Interface mutations in a nanobody designed against Enhancer of rudimentary homolog

The target is Enhancer of rudimentary homolog: MSHTILLVQPTKRPEGRTYTDYESVNGCMEGVCKLYEEHWKRMNPNSPSITYNISQLCDFIDDVADLSCFVYQADTQTYQPYNKDWIKEKIDMLLC

The starting nanobody, numbered sequentially along its chain, is: QVQLQESGGGLVQAGGSLRLSCAASGRLSSNSYMGWFRQAPGTEREFVAAITVGEGWPYYADSVKGRFTISIDKAKNTVYLQMNSLKPEDTAVYYCAAIEDTGYKPEVIYWGQGTQVTVSS

Predicted structure:
Amino acid sequence: MSHTILLVQPTKRPEGRTYTDYESVNGCMEGVCKLYEEHWKRMNPNSPSITYNISQLCDFIDDVADLSCFVYQADTQTYQPYNKDWIKEKIDMLLC
Amino acid sequence: QVQLQESGGGLVQAGGSLRLSCAASGRLSSNSYMGWFRQAPGTEREFVAAITVGEGWPYYADSVKGRFTISIDKAKNTVYLQMNSLKPEDTAVYYCAAIEDTGYKPEVIYWGQGTQVTVSS
Repeated sequence: MSHTILLVQPTKRPEGRTYTDYESVNGCMEGVCKLYEEHWKRMNPNSPSITYNISQLCDFIDDVADLSCFVYQADTQTYQPYNKDWIKEKIDMLLC
Repeated sequence: QVQLQESGGGLVQAGGSLRLSCAASGRLSSNSYMGWFRQAPGTEREFVAAITVGEGWPYYADSVKGRFTISIDKAKNTVYLQMNSLKPEDTAVYYCAAIEDTGYKPEVIYWGQGTQVTVSS
């Protein structure tokens, strides 16, 4: 089991600070995409469907006040931290 | 290199409080985190709390939210974990961690030696 922890601070204000535990890296990356989709829906409340490209998602990630994930490493029994740049690359790989 | 020294662990009755400290030697960038993980025997090391070094923005695991408070003294390079309303399930070795974003992937994590916290019923 590769526990993946996601830390999110959407804005500089304390509201919305979250910790979330995922069962996998891919689950965590889907979670990041869902954060953007929720943001997109708030900005486009009358749209019947969600359409966006990787560039819009990456811009969203860059604008989040704080975003990191920590991936559990069973072979070393510790966590490996990853930043926004890694997260963007991983999501890009998943969407391609 | 960053070295971490924990203190403040011990034995406490359920419902009690402890305050852990972790002093860092060396410099951490404003993009770094300091925080706490814990590990009970036979389990995986689990996240407890973290705080951003630059802004002081805290994060908590669901199991400790509302009971534990993390804070940082940037002048002393020291992070604190105030643990209130302690439960026997909080019994573990508590490890300080520093997560440094050097601009290179992957990021670097440093661990302390750990301090034992034992909560008796």

All structures and binding outcomes here are in silico predictions from a modelled interface, not measurements.

(1) The starting design is the first template. It receives Y59N in CDR2 and D101Y and I109F in CDR3. Binder Tyr59 lies against target Leu7 and Val8 and hydrogen bonds to target Asp66, while Asp101 bonds to target Asn83 and Ile109 rests on target Pro81. Predicted binding is greatly reduced, and the mutant has no reliable pose. Asparagine is probably too short to replace Tyr59, though any of the three mutations could contribute.

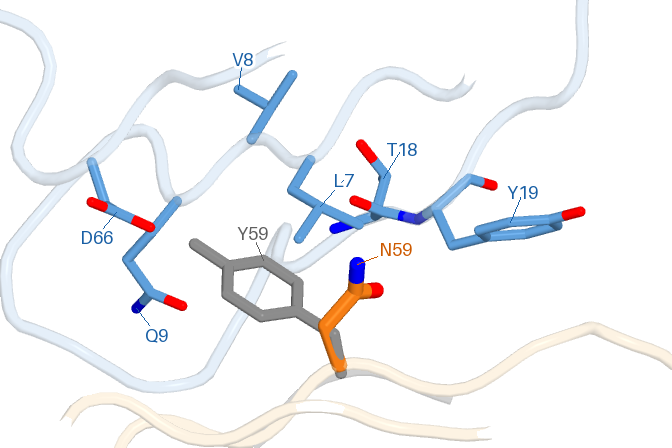
Y59N laid onto the template's pose near target Leu7, Val8 and Asp66, with the old side chain gray, the new one orange and target residues blue. Here and below, any dashes link polar atoms that lie close in one sampled model; the description keeps to bonds found in a majority of the models.

(2) Y33W in CDR1 is combined with P106L and V108L in CDR3. Tyr33 packs against and hydrogen bonds to target Asp66 and Ser68, Pro106 meets target Gln80 and Tyr82, and Val108 grazes target Pro81. The predicted effect is strongly negative. The complex cannot be modelled with confidence, and a poor fit for the bulky tryptophan is only one possible cause.

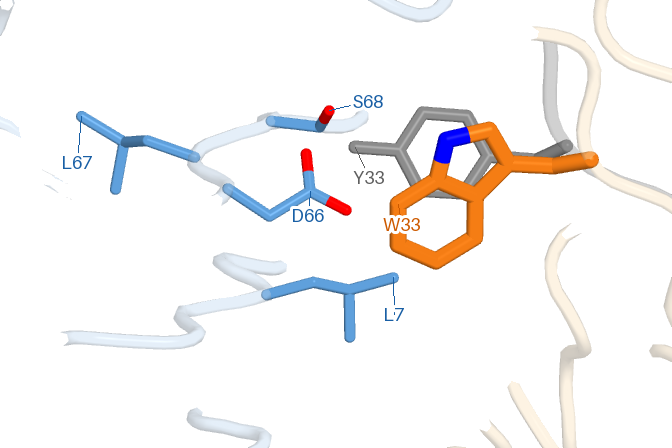
Y33W beside target Leu7, Asp66, Leu67 and Ser68.

(3) Y33F removes only the hydroxyl of Tyr33, the residue that hydrogen bonds to target Asp66 and Ser68. Predicted affinity falls sharply, and no dependable pose remains. Since phenylalanine keeps the ring, the result suggests that this polar patch on a target strand needs a hydrogen-bonding partner as well as aromatic packing.

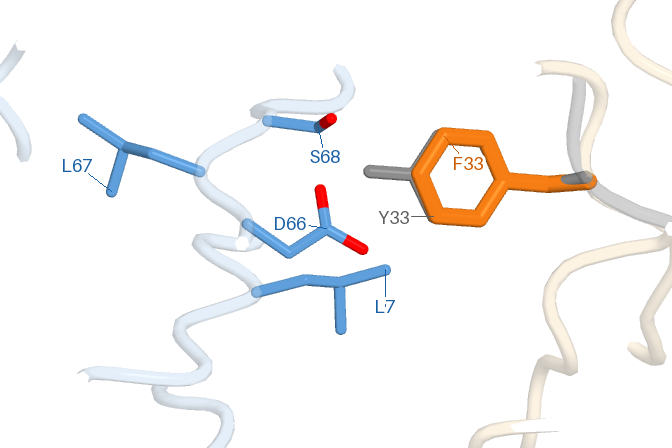
Y33F with target Leu7 and Asp66 to Ser68.

(4) Y33I replaces the same tyrosine, which faces target Asp66 and Ser68, with a branched aliphatic residue. The mutation is computed to be highly unfavorable, leaving the binder's placement uncertain. Isoleucine has neither the reach nor the hydroxyl of tyrosine, which probably leaves the target's polar groups without a partner.

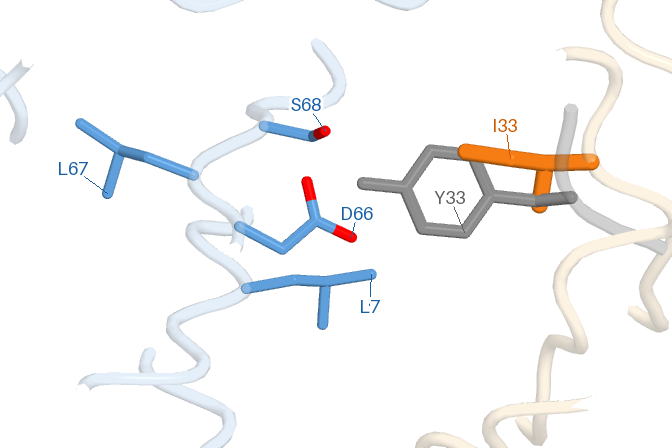
Y33I near target Leu7, Asp66 and Ser68.

(5) Y104K and V108L alter two peripheral CDR3 positions. Tyr104 has no consistent contact with the target, and Val108 only brushes target Pro81. Predicted binding is improved, and this mutant becomes the template. Lys104 just reaches target Asn83, and Leu108 remains marginal to target Pro81. Elsewhere, binder Phe47 trades target Leu7 for Phe70, and Tyr33 loses its bond to target Ser68. These small changes do not clearly explain the gain.

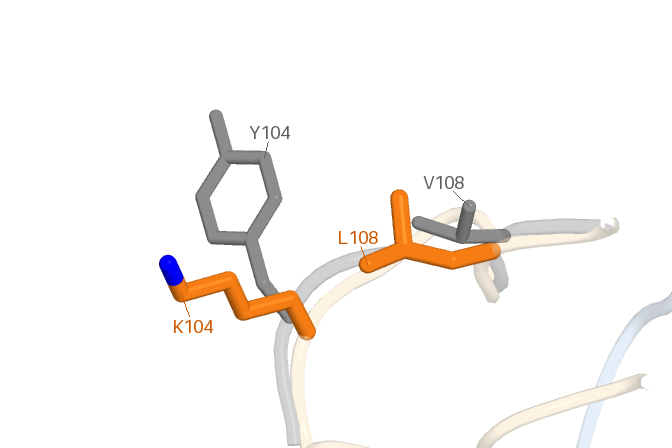
V108L and Y104K, with no target residue close enough to be drawn.

(6) The next mutant carries A50D and T52K in CDR2, together with I109L. Ala50 and Thr52 lightly touch target Leu7 and Asp66, respectively, and Ile109 sits on target Pro81. It is expected to be a much weaker binder than the template. In a shifted pose, Asp50 forms a salt bridge with target Arg17 and bonds to target Tyr19, Leu109 meets target Phe70 and Tyr79, and Lys52 finds no steady partner. Binder Tyr33 loses target Leu7 and Asp66, a cost that may outweigh the new contacts.

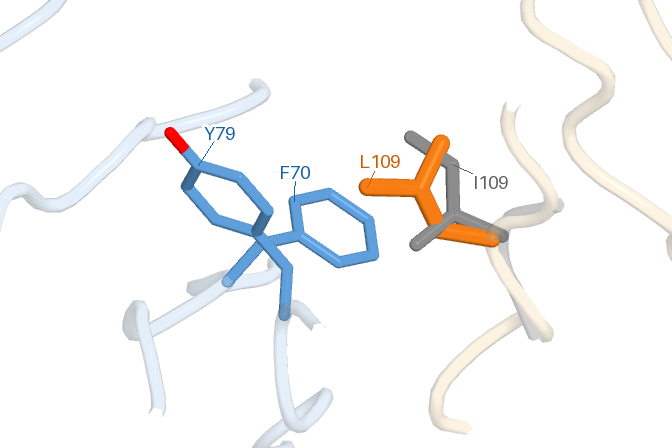
I109L near target Phe70 and Tyr79, with the template laid onto the mutant's pose.

(7) W57F shrinks a CDR2 aromatic residue that covers target Gln9, Lys12, Ala65 and Asp66. Predicted affinity falls. Phe57 keeps target Gln9 and picks up Pro14 and Arg17, but gives up the other original partners. The larger indole ring seems better able to span the space between the target's loop and the strand carrying Asp66.

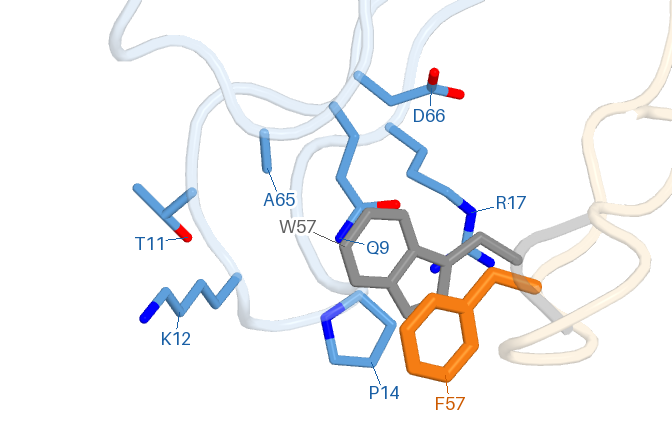
W57F among target Gln9, Lys12, Pro14, Arg17, Ala65 and Asp66.

(8) Y59W enlarges Tyr59, which in this template contacts target Leu7, Val8, Arg17 and Thr18 and hydrogen bonds to target Asp66. A large reduction in predicted binding follows. Trp59 retains much of the packing and bonds to the backbone of target Val8, but the bond to Asp66 is gone. Indole apparently cannot place a donor where the tyrosine hydroxyl meets that residue.

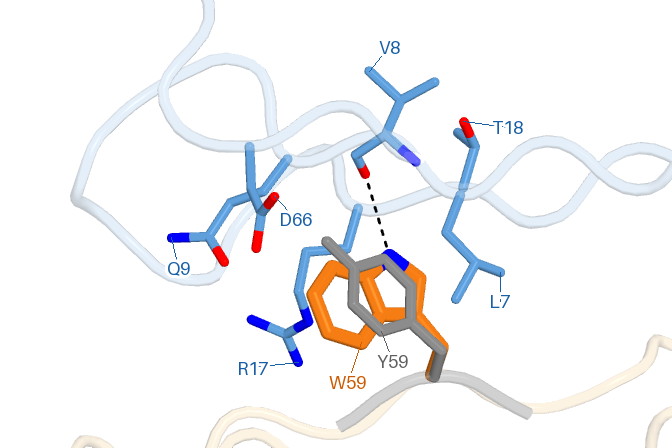
Y59W with target Leu7, Val8, Arg17, Thr18 and Asp66.

(9) T52Y and W57Y introduce two tyrosines into CDR2. Thr52 lies at the edge of target Asp66, and Trp57 spreads over target Gln9, Lys12, Ala65 and Asp66. The pair is computed to be very unfavorable and yields no credible pose. Loss of the indole and crowding at position 52 are both plausible causes.

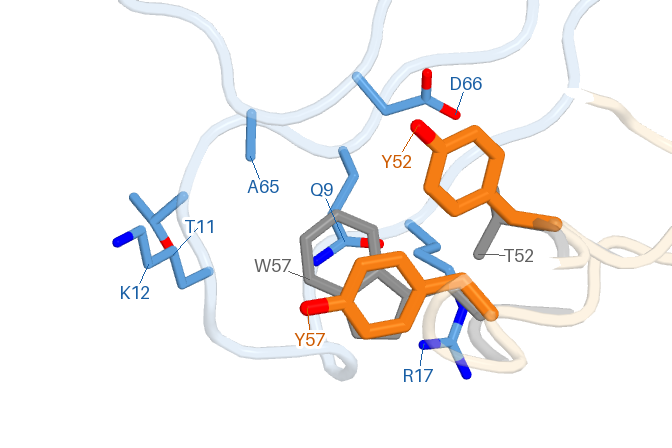
W57Y and T52Y near target Gln9, Lys12, Arg17 and Asp66.

(10) P58D, Y59T and P106F are made together. Pro58 skims target Arg17, Tyr59 links target Leu7, Val8, Arg17 and Thr18 with Asp66, and Pro106 leans on target Tyr82. Predicted binding drops steeply, and the docking is too uncertain to assign new contacts. Threonine is unlikely to fill the tyrosine's site, and removing two prolines may also loosen the loops.

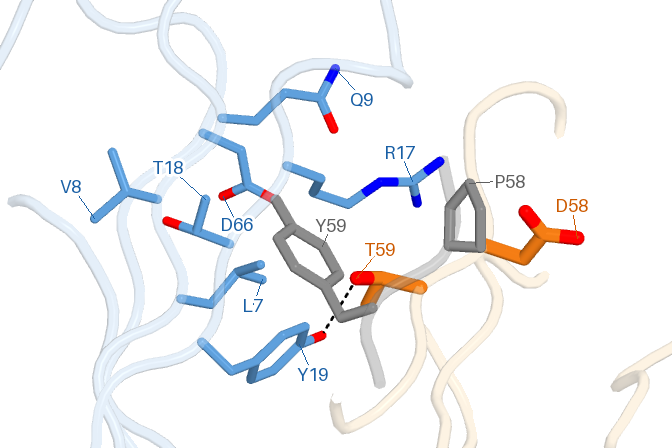
Y59T and P58D beside target Leu7, Val8, Arg17, Thr18 and Asp66.

(11) A50W, P58D and Y59I all fall in CDR2. Ala50 and Pro58 make slight contact with target Leu7 and Arg17, respectively, whereas Tyr59 is well packed and bonded to target Asp66. The predicted effect is large and negative, with no trustworthy pose. This agrees with the other Tyr59 replacements, although bulk at position 50 or the lost proline could also be responsible.

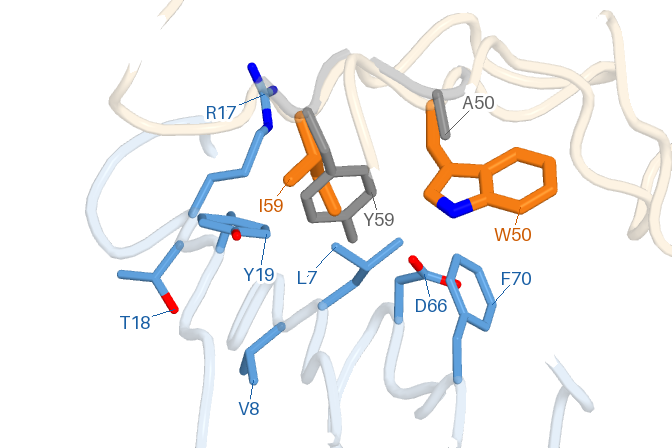
Y59I and A50W laid onto the template's pose near target Leu7, Arg17, Tyr19, Asp66 and Phe70.

(12) P58T changes only the proline that skims target Arg17. Predicted affinity falls a long way. Thr58 nevertheless hydrogen bonds to that arginine through both backbone and side chain, while binder Phe47 loses contact with target Phe70. The contacts do not readily explain so large a fall. Proline may matter because its rigid backbone positions the flanking Trp57 and Tyr59.

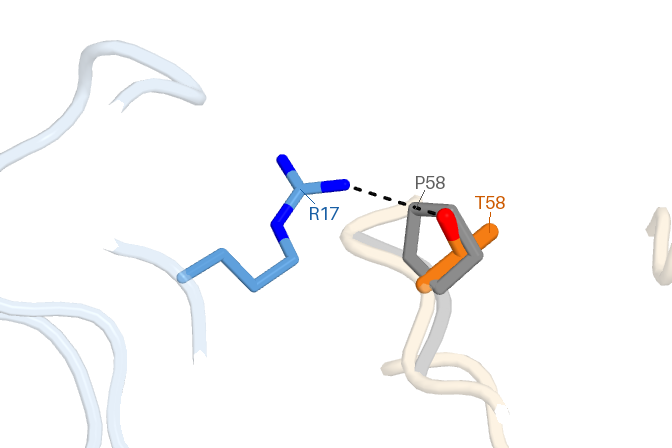
P58T next to target Arg17.

(13) This mutant combines Y33R, P58L and I109L. Tyr33 touches target Leu7 and Ser68 and bonds to target Asp66, Pro58 borders target Arg17, and Ile109 contacts target Pro81. Much weaker binding is expected. Arg33 forms a salt bridge with target Asp66 but lacks the tyrosine's packing, Leu58 makes a backbone bond to target Arg17, and Leu109 stays on target Pro81. Binder Asp101 also loses its bond to target Asn83. The new charge pair seems unable to offset the combined losses.

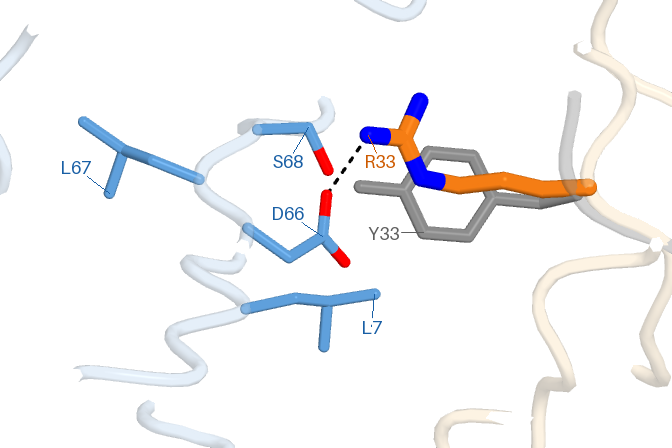
Y33R with target Leu7, Asp66, Leu67 and Ser68.

(14) E107I replaces a CDR3 glutamate that lies along target Pro81, Tyr82 and Asn83, bonds to the Tyr82 backbone, and uses its own backbone to bond to target Gln80. The mutation is computed to be favorable and is carried into the template. Ile107 keeps the packing and the Gln80 bond but drops the bond to Tyr82, and binder Tyr33 regains its bond to target Ser68. A nonpolar side chain probably covers this strand without the cost of partly burying a charge.

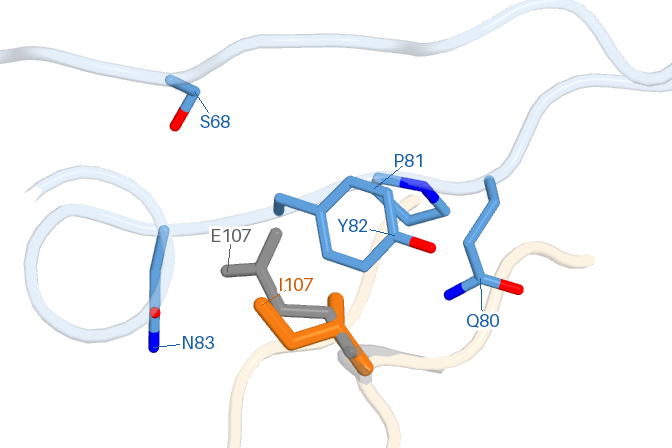
E107I near target Ser68 and Gln80 to Asn83.

(15) I99T, I107V and L108M are all in CDR3. Ile99 rests on target Phe70 and Pro81, Ile107 runs along target Gln80 to Asn83, and Leu108 grazes target Pro81. Predicted affinity rises, making this mutant the template. Thr99 and Met108 keep their predecessors' contacts, and Val107 loses only target Tyr82. Binder Tyr33 and Ile109 now both reach target Phe70. The smaller side chains may let the binder settle closer, but no single mutation can be credited.

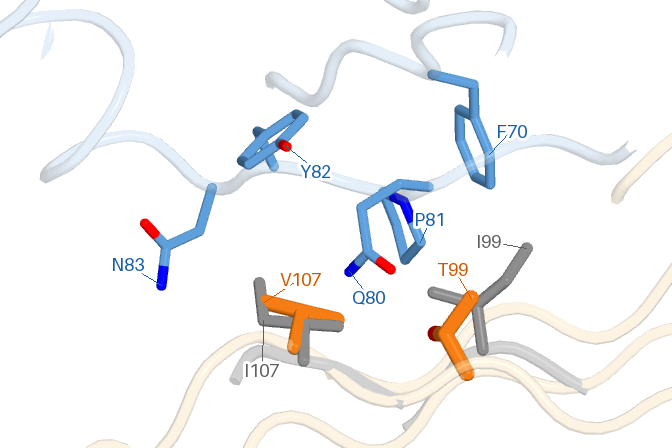
I107V and I99T with target Phe70 and Gln80 to Asn83.

(16) Y59N and I109T put small polar residues at two packed sites. Tyr59 contacts target Leu7, Val8, Arg17, Thr18 and Asp66, and Ile109 lies on target Phe70 and Pro81. Predicted binding is severely reduced, and no pose can be assigned reliably. Both mutations remove nonpolar surface, and the first probably breaks the bond to target Asp66 as well.

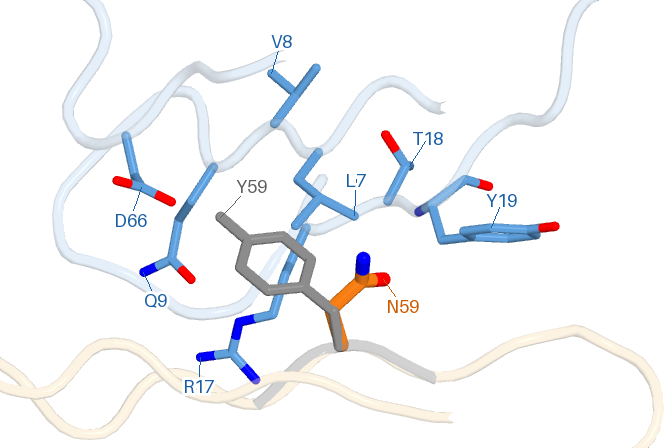
Y59N laid onto the template's pose beside target Leu7, Val8, Arg17, Thr18 and Asp66.

(17) P58E is joined by D101T and V107L. Pro58 now packs against target Arg17, Asp101 bonds to target Asn83, and Val107 covers target Pro81 and Asn83 while bonding to Gln80. The predicted effect is negative. Glu58 makes a backbone bond to target Arg17 but no salt bridge, Thr101 only brushes target Ser68 and Asn83, and Leu107 adds target Tyr82. Losing the proline or the aspartate's hydrogen bond may be the cause, despite a new backbone bond from binder Gly103 to target Asn83.

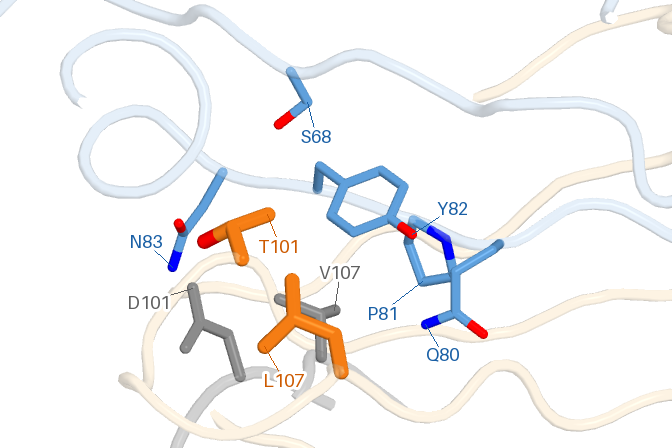
V107L and D101T near target Ser68 and Gln80 to Asn83.

The best design overall is mutant 15, which differs from the start by I99T, Y104K, E107V and V108M. Its interface is modelled with confidence, and it is expected to be a much stronger binder than the starting nanobody.

Its sequence is: QVQLQESGGGLVQAGGSLRLSCAASGRLSSNSYMGWFRQAPGTEREFVAAITVGEGWPYYADSVKGRFTISIDKAKNTVYLQMNSLKPEDTAVYYCAATEDTGKKPVMIYWGQGTQVTVSS

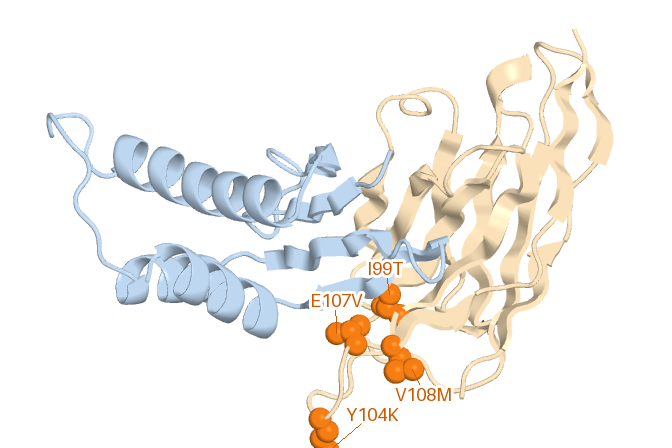
The final complex, with the target pale blue, the binder pale orange and the side chains that differ from the start as orange spheres.

Against this target, the predictions favor an aromatic cluster around target Asp66. Binder positions 33 and 59 are best served by tyrosines, which pack against target Leu7 and hydrogen bond to Asp66. Position 57 prefers tryptophan to a smaller ring, and position 58 prefers proline, probably for its backbone shape. Framework residues Phe37, Glu44, Phe47, Ala61 and Trp111 add packing, largely on target Tyr19, Tyr72 and Tyr79, although their preferences are untested.

Every predicted gain comes from CDR3, which covers target Phe70 and the strand from Gln80 to Asn83. Here the predictions favor a compact, branched nonpolar residue at binder position 107 that preserves the backbone bond to target Gln80. The best design also has Thr99, Asp101, Lys104, Met108 and Ile109, though none of these positions is tested alone. The changes to avoid are removing either key tyrosine's hydroxyl, shrinking Trp57 and replacing Pro58. In these models, new salt bridges or hydrogen bonds do not compensate for disturbing that cluster.